Engineer: The target is a bacterial arsenate reductase, and the binder is a 121-residue nanobody.

Target sequence: MTVSILHNPRCSKSRATLALLDEHDVKVDVILYLEDTPSVDELKSIISKLGIEAHELIRFNESVAGDLGIKTTDERSQQEWIELMVNNPILIERPVVISSDKAAIGRPPENVLDII

Starting nanobody: EVQLVESGGGVVQPGGSLRLSCAASGFTFSENFMSWVRQAPGKGPEWVSSIFRVRGQALYADSVKGRFTISRDNSKNTLYLQMNSLRPEDTALYYCARDTSSASDDFFDYSSQGTLVTVSS

The predicted pose of the binder on its target:
């Protein structure tokens, strides 16, 4: 079984999730999303697999969110939220583990065990 | 007791090369995801590279990609970092680390001294 992970090595939850997948002998395609950001279409697919609204994937506490003037109460289209994340990838919540038809946010890391 | 002992640091000129080693004991090295982390004077820790336990897949920070190569020798319980084309900004104290699924800390925990790399003309 092969999964993908949106990974940030500076984040302890992201590192713990990757170690957990490795411990379970899961083959992992690692995406360093800050350097190699998913396309709009790829992020749409990920959000669909997560079963959430696009804004629920945003880290509103990041300084960039303040610079952009965005808040949790803003009413924007799903497309607008996704474009914001693609253009400002630090906004994307991590880690995200993606299988063929499911995804999970590794907060806590063991959430990803449900999809492997 | 888990021990990680780094070596191979030194003073080199820009463009030079060094090979770092990390001798591991007190755990089953071959079953662990391993990383290199560096800390420049007055800076926070910076992740450099990681290597998977299976297949030896390697990950690199963008700042070192193409210049550094992580490797492991499970028969010797040793992690390596080959550093080529060194730059002054690579000057740092280098540590190896194991990450486990139970880690909850936003920072790497260093109980060892690390190995100092100084890149200076």
């Amino acid at each position: 079984m092969t999964v993908s992970i949106l990974h940030n090595p500076r984040c302890s939850k992201s590192r713990a999730t990757l170690a957990l997948l490795d411990e379970h002998d899961v083959k992992v395609d690692v995406i360093l999303y800050l350097e190699d950001t998913p396309s709009v279409d790829e992020l749409k697919s990920i959000i669909s697999k997560l079963g959430i609204e696009a804004h629920e994937l945003i880290r509103f506490n990041e300084s960039v969110a303040g610079d952009l003037g965005i808040k949790t109460t803003d009413e924007r289209s799903q497309q607008e939220w996704i474009e914001l994340m693609v253009n400002n990838p630090i906004l994307i919540e991590r880690p995200v583990v993606i299988s063929s038809d499911k995804a999970a946010i590794g907060r806590p890391p063991e959430n990803v065990l449900d999809i492997i | 007791e888990v021990q990680l002992v780094e070596s191979g640091g030194g003073v080199v000129q820009p463009g030079g090369s060094l090979r770092l080693s990390c001798a591991a004991s007190g755990f089953t090295f071959s079953e662990n995801f391993m990383s290199w982390v560096r800390q420049a004077p007055g800076k926070g820790p910076e992740w450099v590279s990681s290597i998977f336990r299976v297949r030896g897949q390697a990950l690199y920070a963008d700042s070192v990609k193409g210049r550094f190569t992580i490797s492991r020798d499970n028969s010797k319980n040793t992690l390596y970092l080959q550093m080529n084309s060194l730059r002054p900004e690579d000057t740092a104290l280098y540590y190896c680390a194991r990450d486990t699924s139970s880690a909850s800390d936003d920072f790497f925990d260093y109980s060892s001294q690390g190995t100092l790399v100084t890149v200076s003309s």

Where is the site?

Analyst: It covers a helical stretch of the target from Ser12 to Glu23, a strand from Lys27 to Leu32, and nearby loops. Numbering runs sequentially along each chain, with no antibody scheme. All structures and binding changes here are predictions, not measurements.

Engineer: What does L59N do, just past the nanobody's CDR2?

Analyst: It is predicted to impair binding. Leu59 rests against the target's Val30, and with asparagine no reliable pose emerges. A polar amide probably suits that hydrophobic spot poorly.

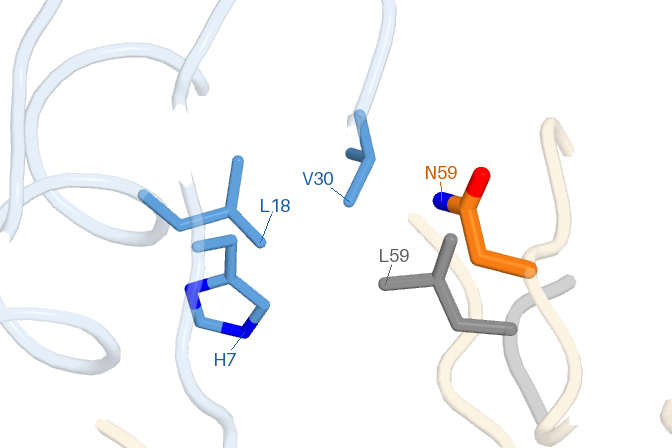
L59N, with the old side chain gray, the new one orange, and target His7, Leu18 and Val30 blue. The close-ups each come from a single predicted structure, whose polar contacts are dashed; the description keeps to bonds found in a majority of the models.

Engineer: And R53D, in CDR2?

Analyst: That is expected to hurt. Arg53 forms salt bridges with target Asp22 and Asp25, while the variant cannot be placed with confidence. Those acids would likely repel another aspartate.

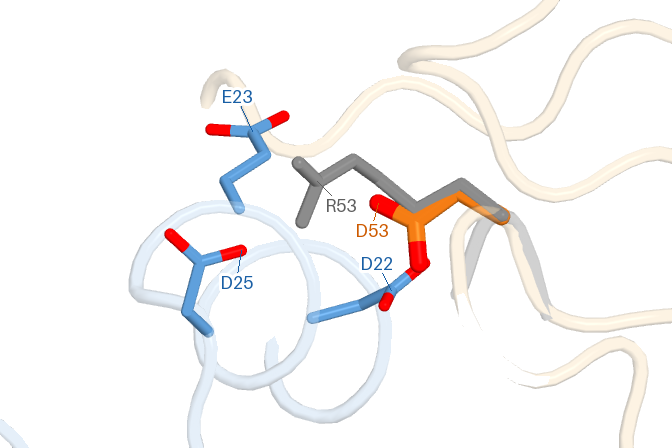
R53D laid onto the parent's pose, with target Asp22, Glu23 and Asp25.

Engineer: What about D106S, in CDR3?

Analyst: It is predicted to be harmless, without a gain, so the parent sequence stays. Asp106 hydrogen-bonds to target Ser12, whereas serine only grazes target Arg15. That bond seems dispensable.

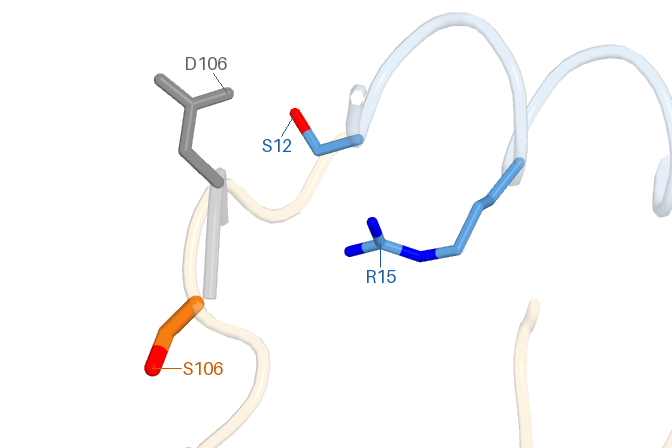
D106S with target Ser12 and Arg15.

Engineer: Next door, what does D105R do?

Analyst: It is predicted to improve binding, and it joins the parent sequence. Asp105 hardly reaches target Ser12, but Arg105 hydrogen-bonds to it through its own backbone. The backbone of nanobody Pro45 also gains a bond to target Arg10. The benefit may come from how the nanobody settles, since no new charge pair appears.

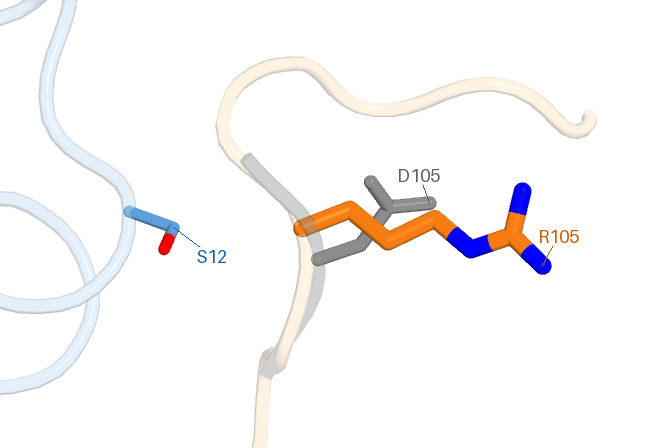
D105R with target Ser12.

Engineer: How does R53Q fare?

Analyst: It is predicted to weaken binding. Glutamine keeps the hydrogen bonds to target Asp22, and nanobody Val54 adds one, but the salt bridge to target Asp25 and the contact with Glu23 go. Hydrogen bonding apparently cannot replace positive charge at this acidic patch.

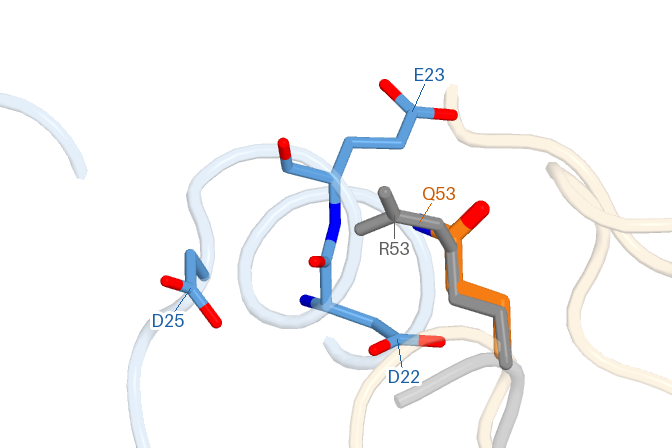
R53Q with target Asp22, Glu23 and Asp25.

Engineer: And F33W, in CDR1?

Analyst: That mutation is expected to hurt badly. Phe33 lies against Leu18 on the target helix, and tryptophan leaves the complex without a dependable pose. Its larger ring may not fit.

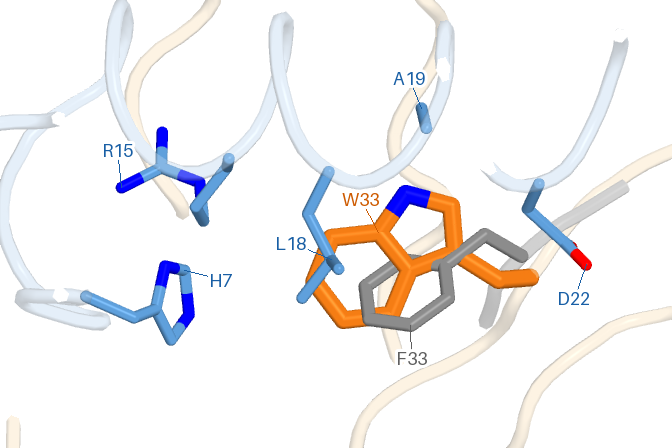
F33W with target His7, Arg15, Leu18, Ala19 and Asp22.

Engineer: What happens with F107D, in CDR3?

Analyst: It is predicted to be harmful. Phe107 leans on target Arg10, and the variant's placement is uncertain. An acid might seem a natural partner for arginine, but nonpolar packing probably matters more here.

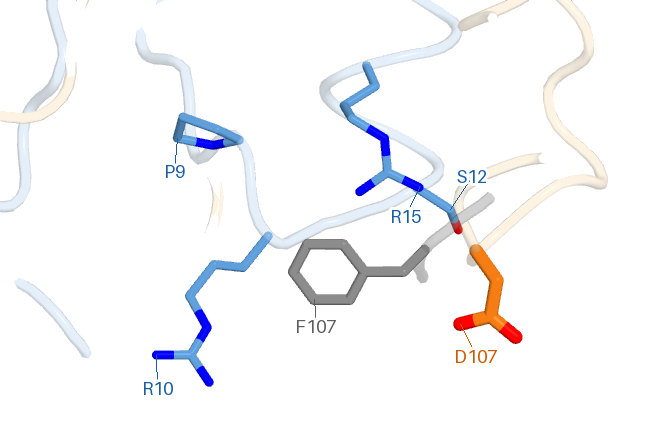
F107D laid onto the parent's pose, with target Pro9, Arg10, Ser12 and Arg15.

Engineer: What about R55E, in CDR2?

Analyst: This one is expected to help, and it is carried forward with D105R. Arg55 only brushes target Val26 and Lys27, and glutamate holds no lasting contact in this variant. The contacts don't explain the gain, though removing a positive charge near Lys27 may ease repulsion.

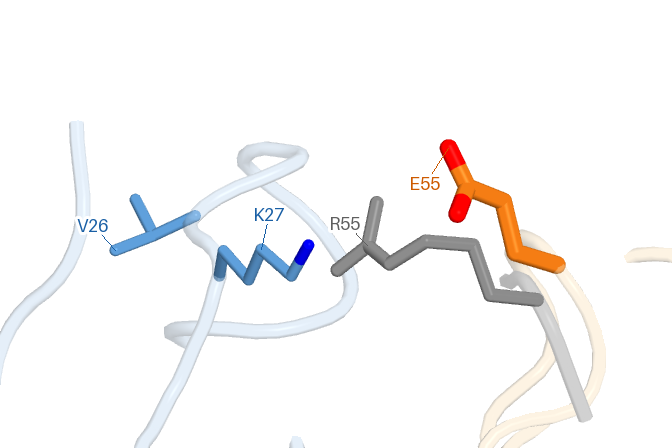
R55E with target Val26 and Lys27.

Engineer: And F52Y, in the same loop?

Analyst: The added hydroxyl is predicted to impair binding. Phe52 touches target Leu18, Asp22 and Val28. Tyrosine loses Val28, and nanobody Arg53 loses its hydrogen bond to the backbone of target Glu23. A longer, more polar side chain may sit awkwardly between helix and strand.

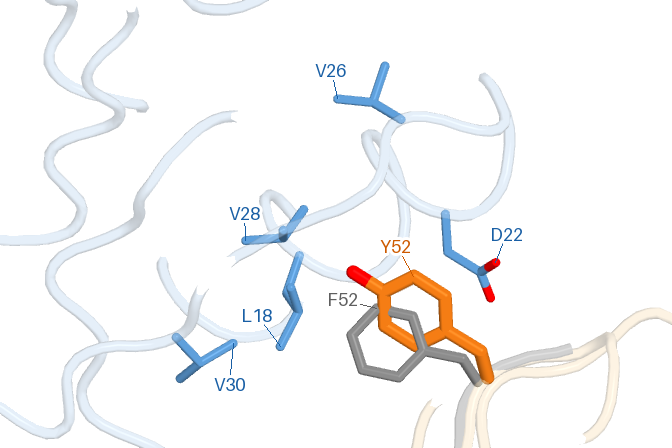
F52Y with target Leu18, Asp22, Val26, Val28 and Val30.

Engineer: How does S101L do, in CDR3?

Analyst: It is predicted to weaken binding greatly. Ser101 touches target Leu20 and hydrogen-bonds to Glu23 through both side chain and backbone. Leucine keeps Leu20 and reaches target Ala16 but loses those bonds, which the extra packing apparently cannot repay.

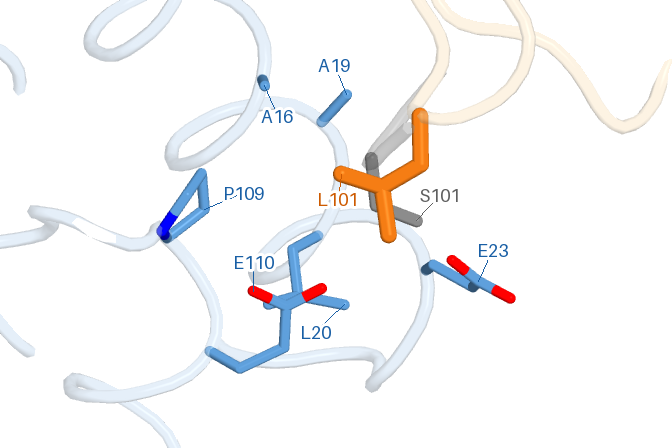
S101L with target Ala16, Ala19, Leu20, Glu23, Pro109 and Glu110.

Engineer: What does R53T do?

Analyst: Threonine is expected to hurt. It still hydrogen-bonds to target Asp22, but lacks arginine's contacts with Glu23 and its salt bridge to Asp25. As with aspartate and glutamine, the likely lesson is that this position needs reach and positive charge.

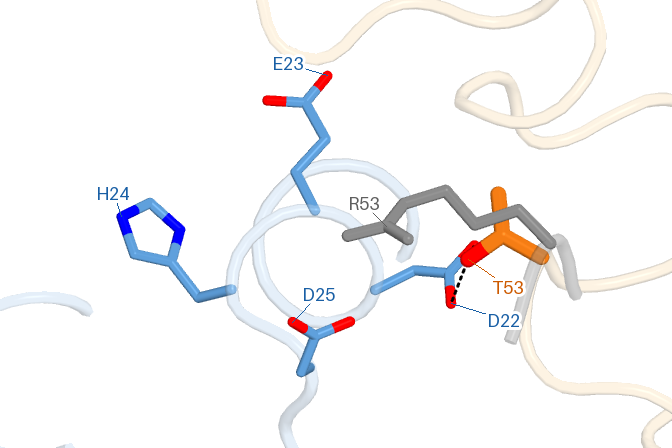
R53T with target Asp22, Glu23, His24 and Asp25.

Engineer: And F52L?

Analyst: It is predicted to strengthen binding greatly, and it enters the parent sequence. Leucine keeps only target Leu18, giving up Asp22 and Val28, and nanobody Arg53 loses its bond to target Glu23. However, nanobody Phe33 now meets target Arg15, and Val54 gains packing and a backbone hydrogen bond with target Asp22. A smaller hydrophobic residue may let its neighbors settle closer, which would also fit the tyrosine result.

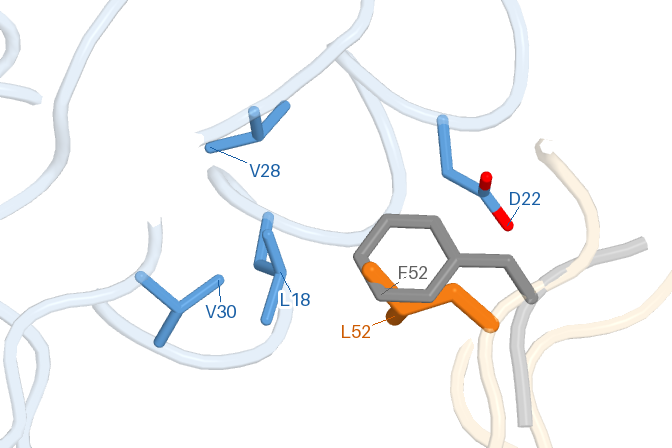
F52L with target Leu18, Asp22, Val28 and Val30.

Engineer: What about the same swap in CDR3, F107L?

Analyst: Predicted binding is about unchanged, so the parent sequence keeps Phe107. The ring now rests on target Pro9, while leucine lies against Arg10 and Arg15, and nanobody Leu52 picks up target Asp22. Either hydrophobic residue seems to serve where aspartate does not.

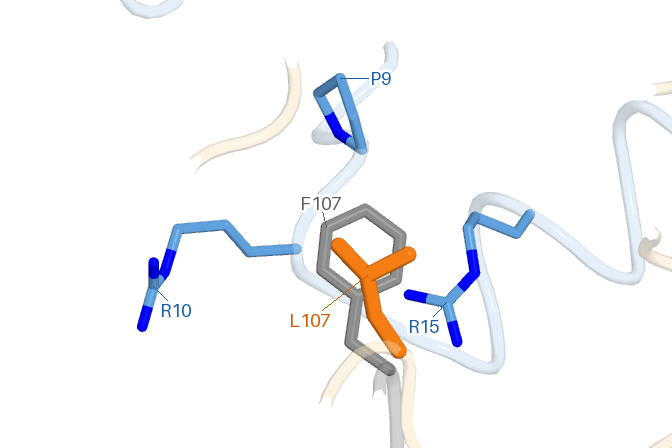
F107L with target Pro9, Arg10 and Arg15.

Engineer: How does V54Y fare, in CDR2?

Analyst: It is predicted to be very harmful. Val54 nestles against target Asp22 and Asp25, with a backbone bond to Asp22, while tyrosine keeps no stable contact. Nanobody Glu55 also loses the salt bridge it makes with target Lys27 in the current parent. Leu52 and Arg53 gain contacts on the target helix, but the bulky ring probably displaces the rest of their loop.

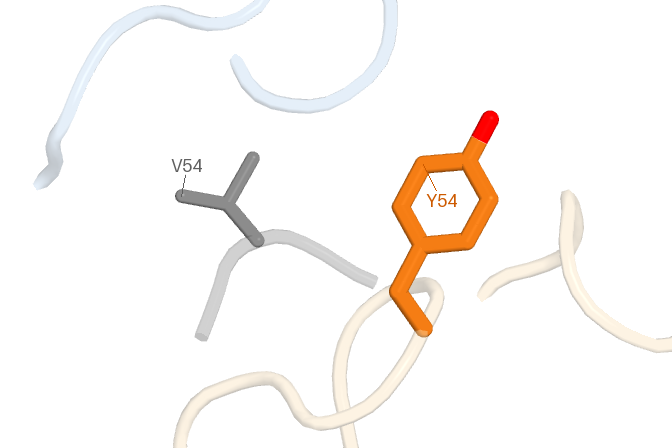
V54Y, with the parent nanobody laid onto the variant's pose and no target residue near enough to draw.

Engineer: And D99T, in CDR3?

Analyst: It is expected to be neutral, and it is not kept. Threonine still touches target Arg15 but cannot form aspartate's salt bridge. Nanobody Asp106 pairs with Arg15 instead, which may compensate. Elsewhere in the nanobody, Phe33 loses Arg15, while Leu52 and Phe108 gain target Asp22 and Arg10, respectively.

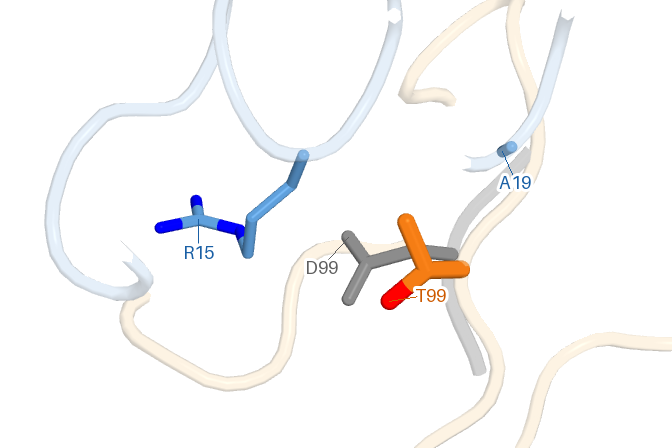
D99T with target Arg15 and Ala19.

Engineer: What does the neighboring T100P do?

Analyst: Proline is predicted to impair binding. Thr100 only skims target Ala16, Ala19 and Glu23, and proline skims the latter two, so contacts explain little. Proline may constrain the backbone beside nanobody Ser101.

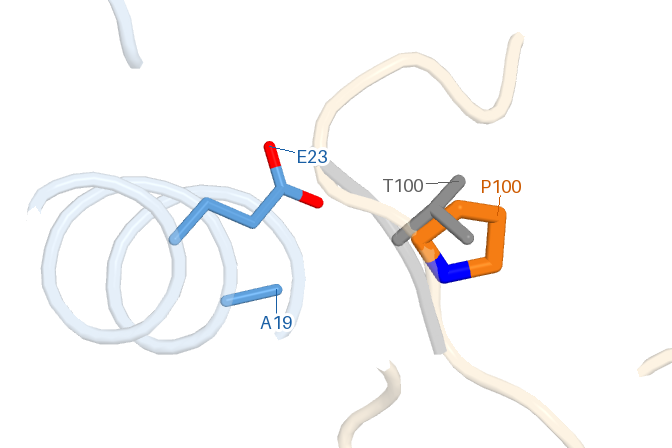
T100P with target Ala19 and Glu23.

Engineer: Which variant comes out best overall?

Analyst: The one combining D105R, R55E and F52L. It is predicted to bind far better than the start, and its interface is modelled with confidence.

Final nanobody: EVQLVESGGGVVQPGGSLRLSCAASGFTFSENFMSWVRQAPGKGPEWVSSILRVEGQALYADSVKGRFTISRDNSKNTLYLQMNSLRPEDTALYYCARDTSSASRDFFDYSSQGTLVTVSS

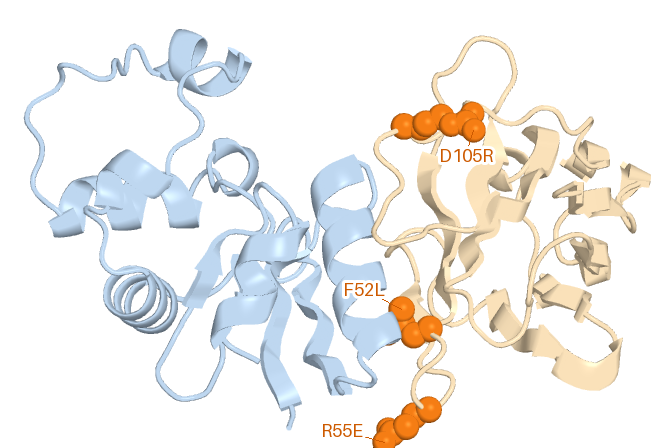
The final complex, with the target pale blue, the nanobody pale orange, and the side chains from F52L, R55E and D105R as orange spheres.

Engineer: So what does this target want from a binder?

Analyst: The predictions favor moderately sized hydrophobic side chains along the helix and strand: nanobody Phe33 and Leu52 on target Leu18, and Leu59 on target Val30. Phenylalanine or leucine suits nanobody position 107, near target Pro9 and Arg10. Nanobody Trp47 also covers target Pro9 and Leu32, though no variant tests it.

At the target's acidic patch, they favor Arg53 paired with Asp25, compact Val54 against Asp22, and small, polar Ser101 bonded to Glu23. Nanobody Glu55 complements target Lys27. Arginine is preferred to aspartate at 105, its backbone bonding to target Arg15 in the final complex, while nanobody positions 99 and 106 each tolerate a small neutral residue.

They disfavor extra bulk at nanobody positions 33, 52, 54 and 101, polar replacements at 59 and 107, proline at 100, and losing the arginine at 53.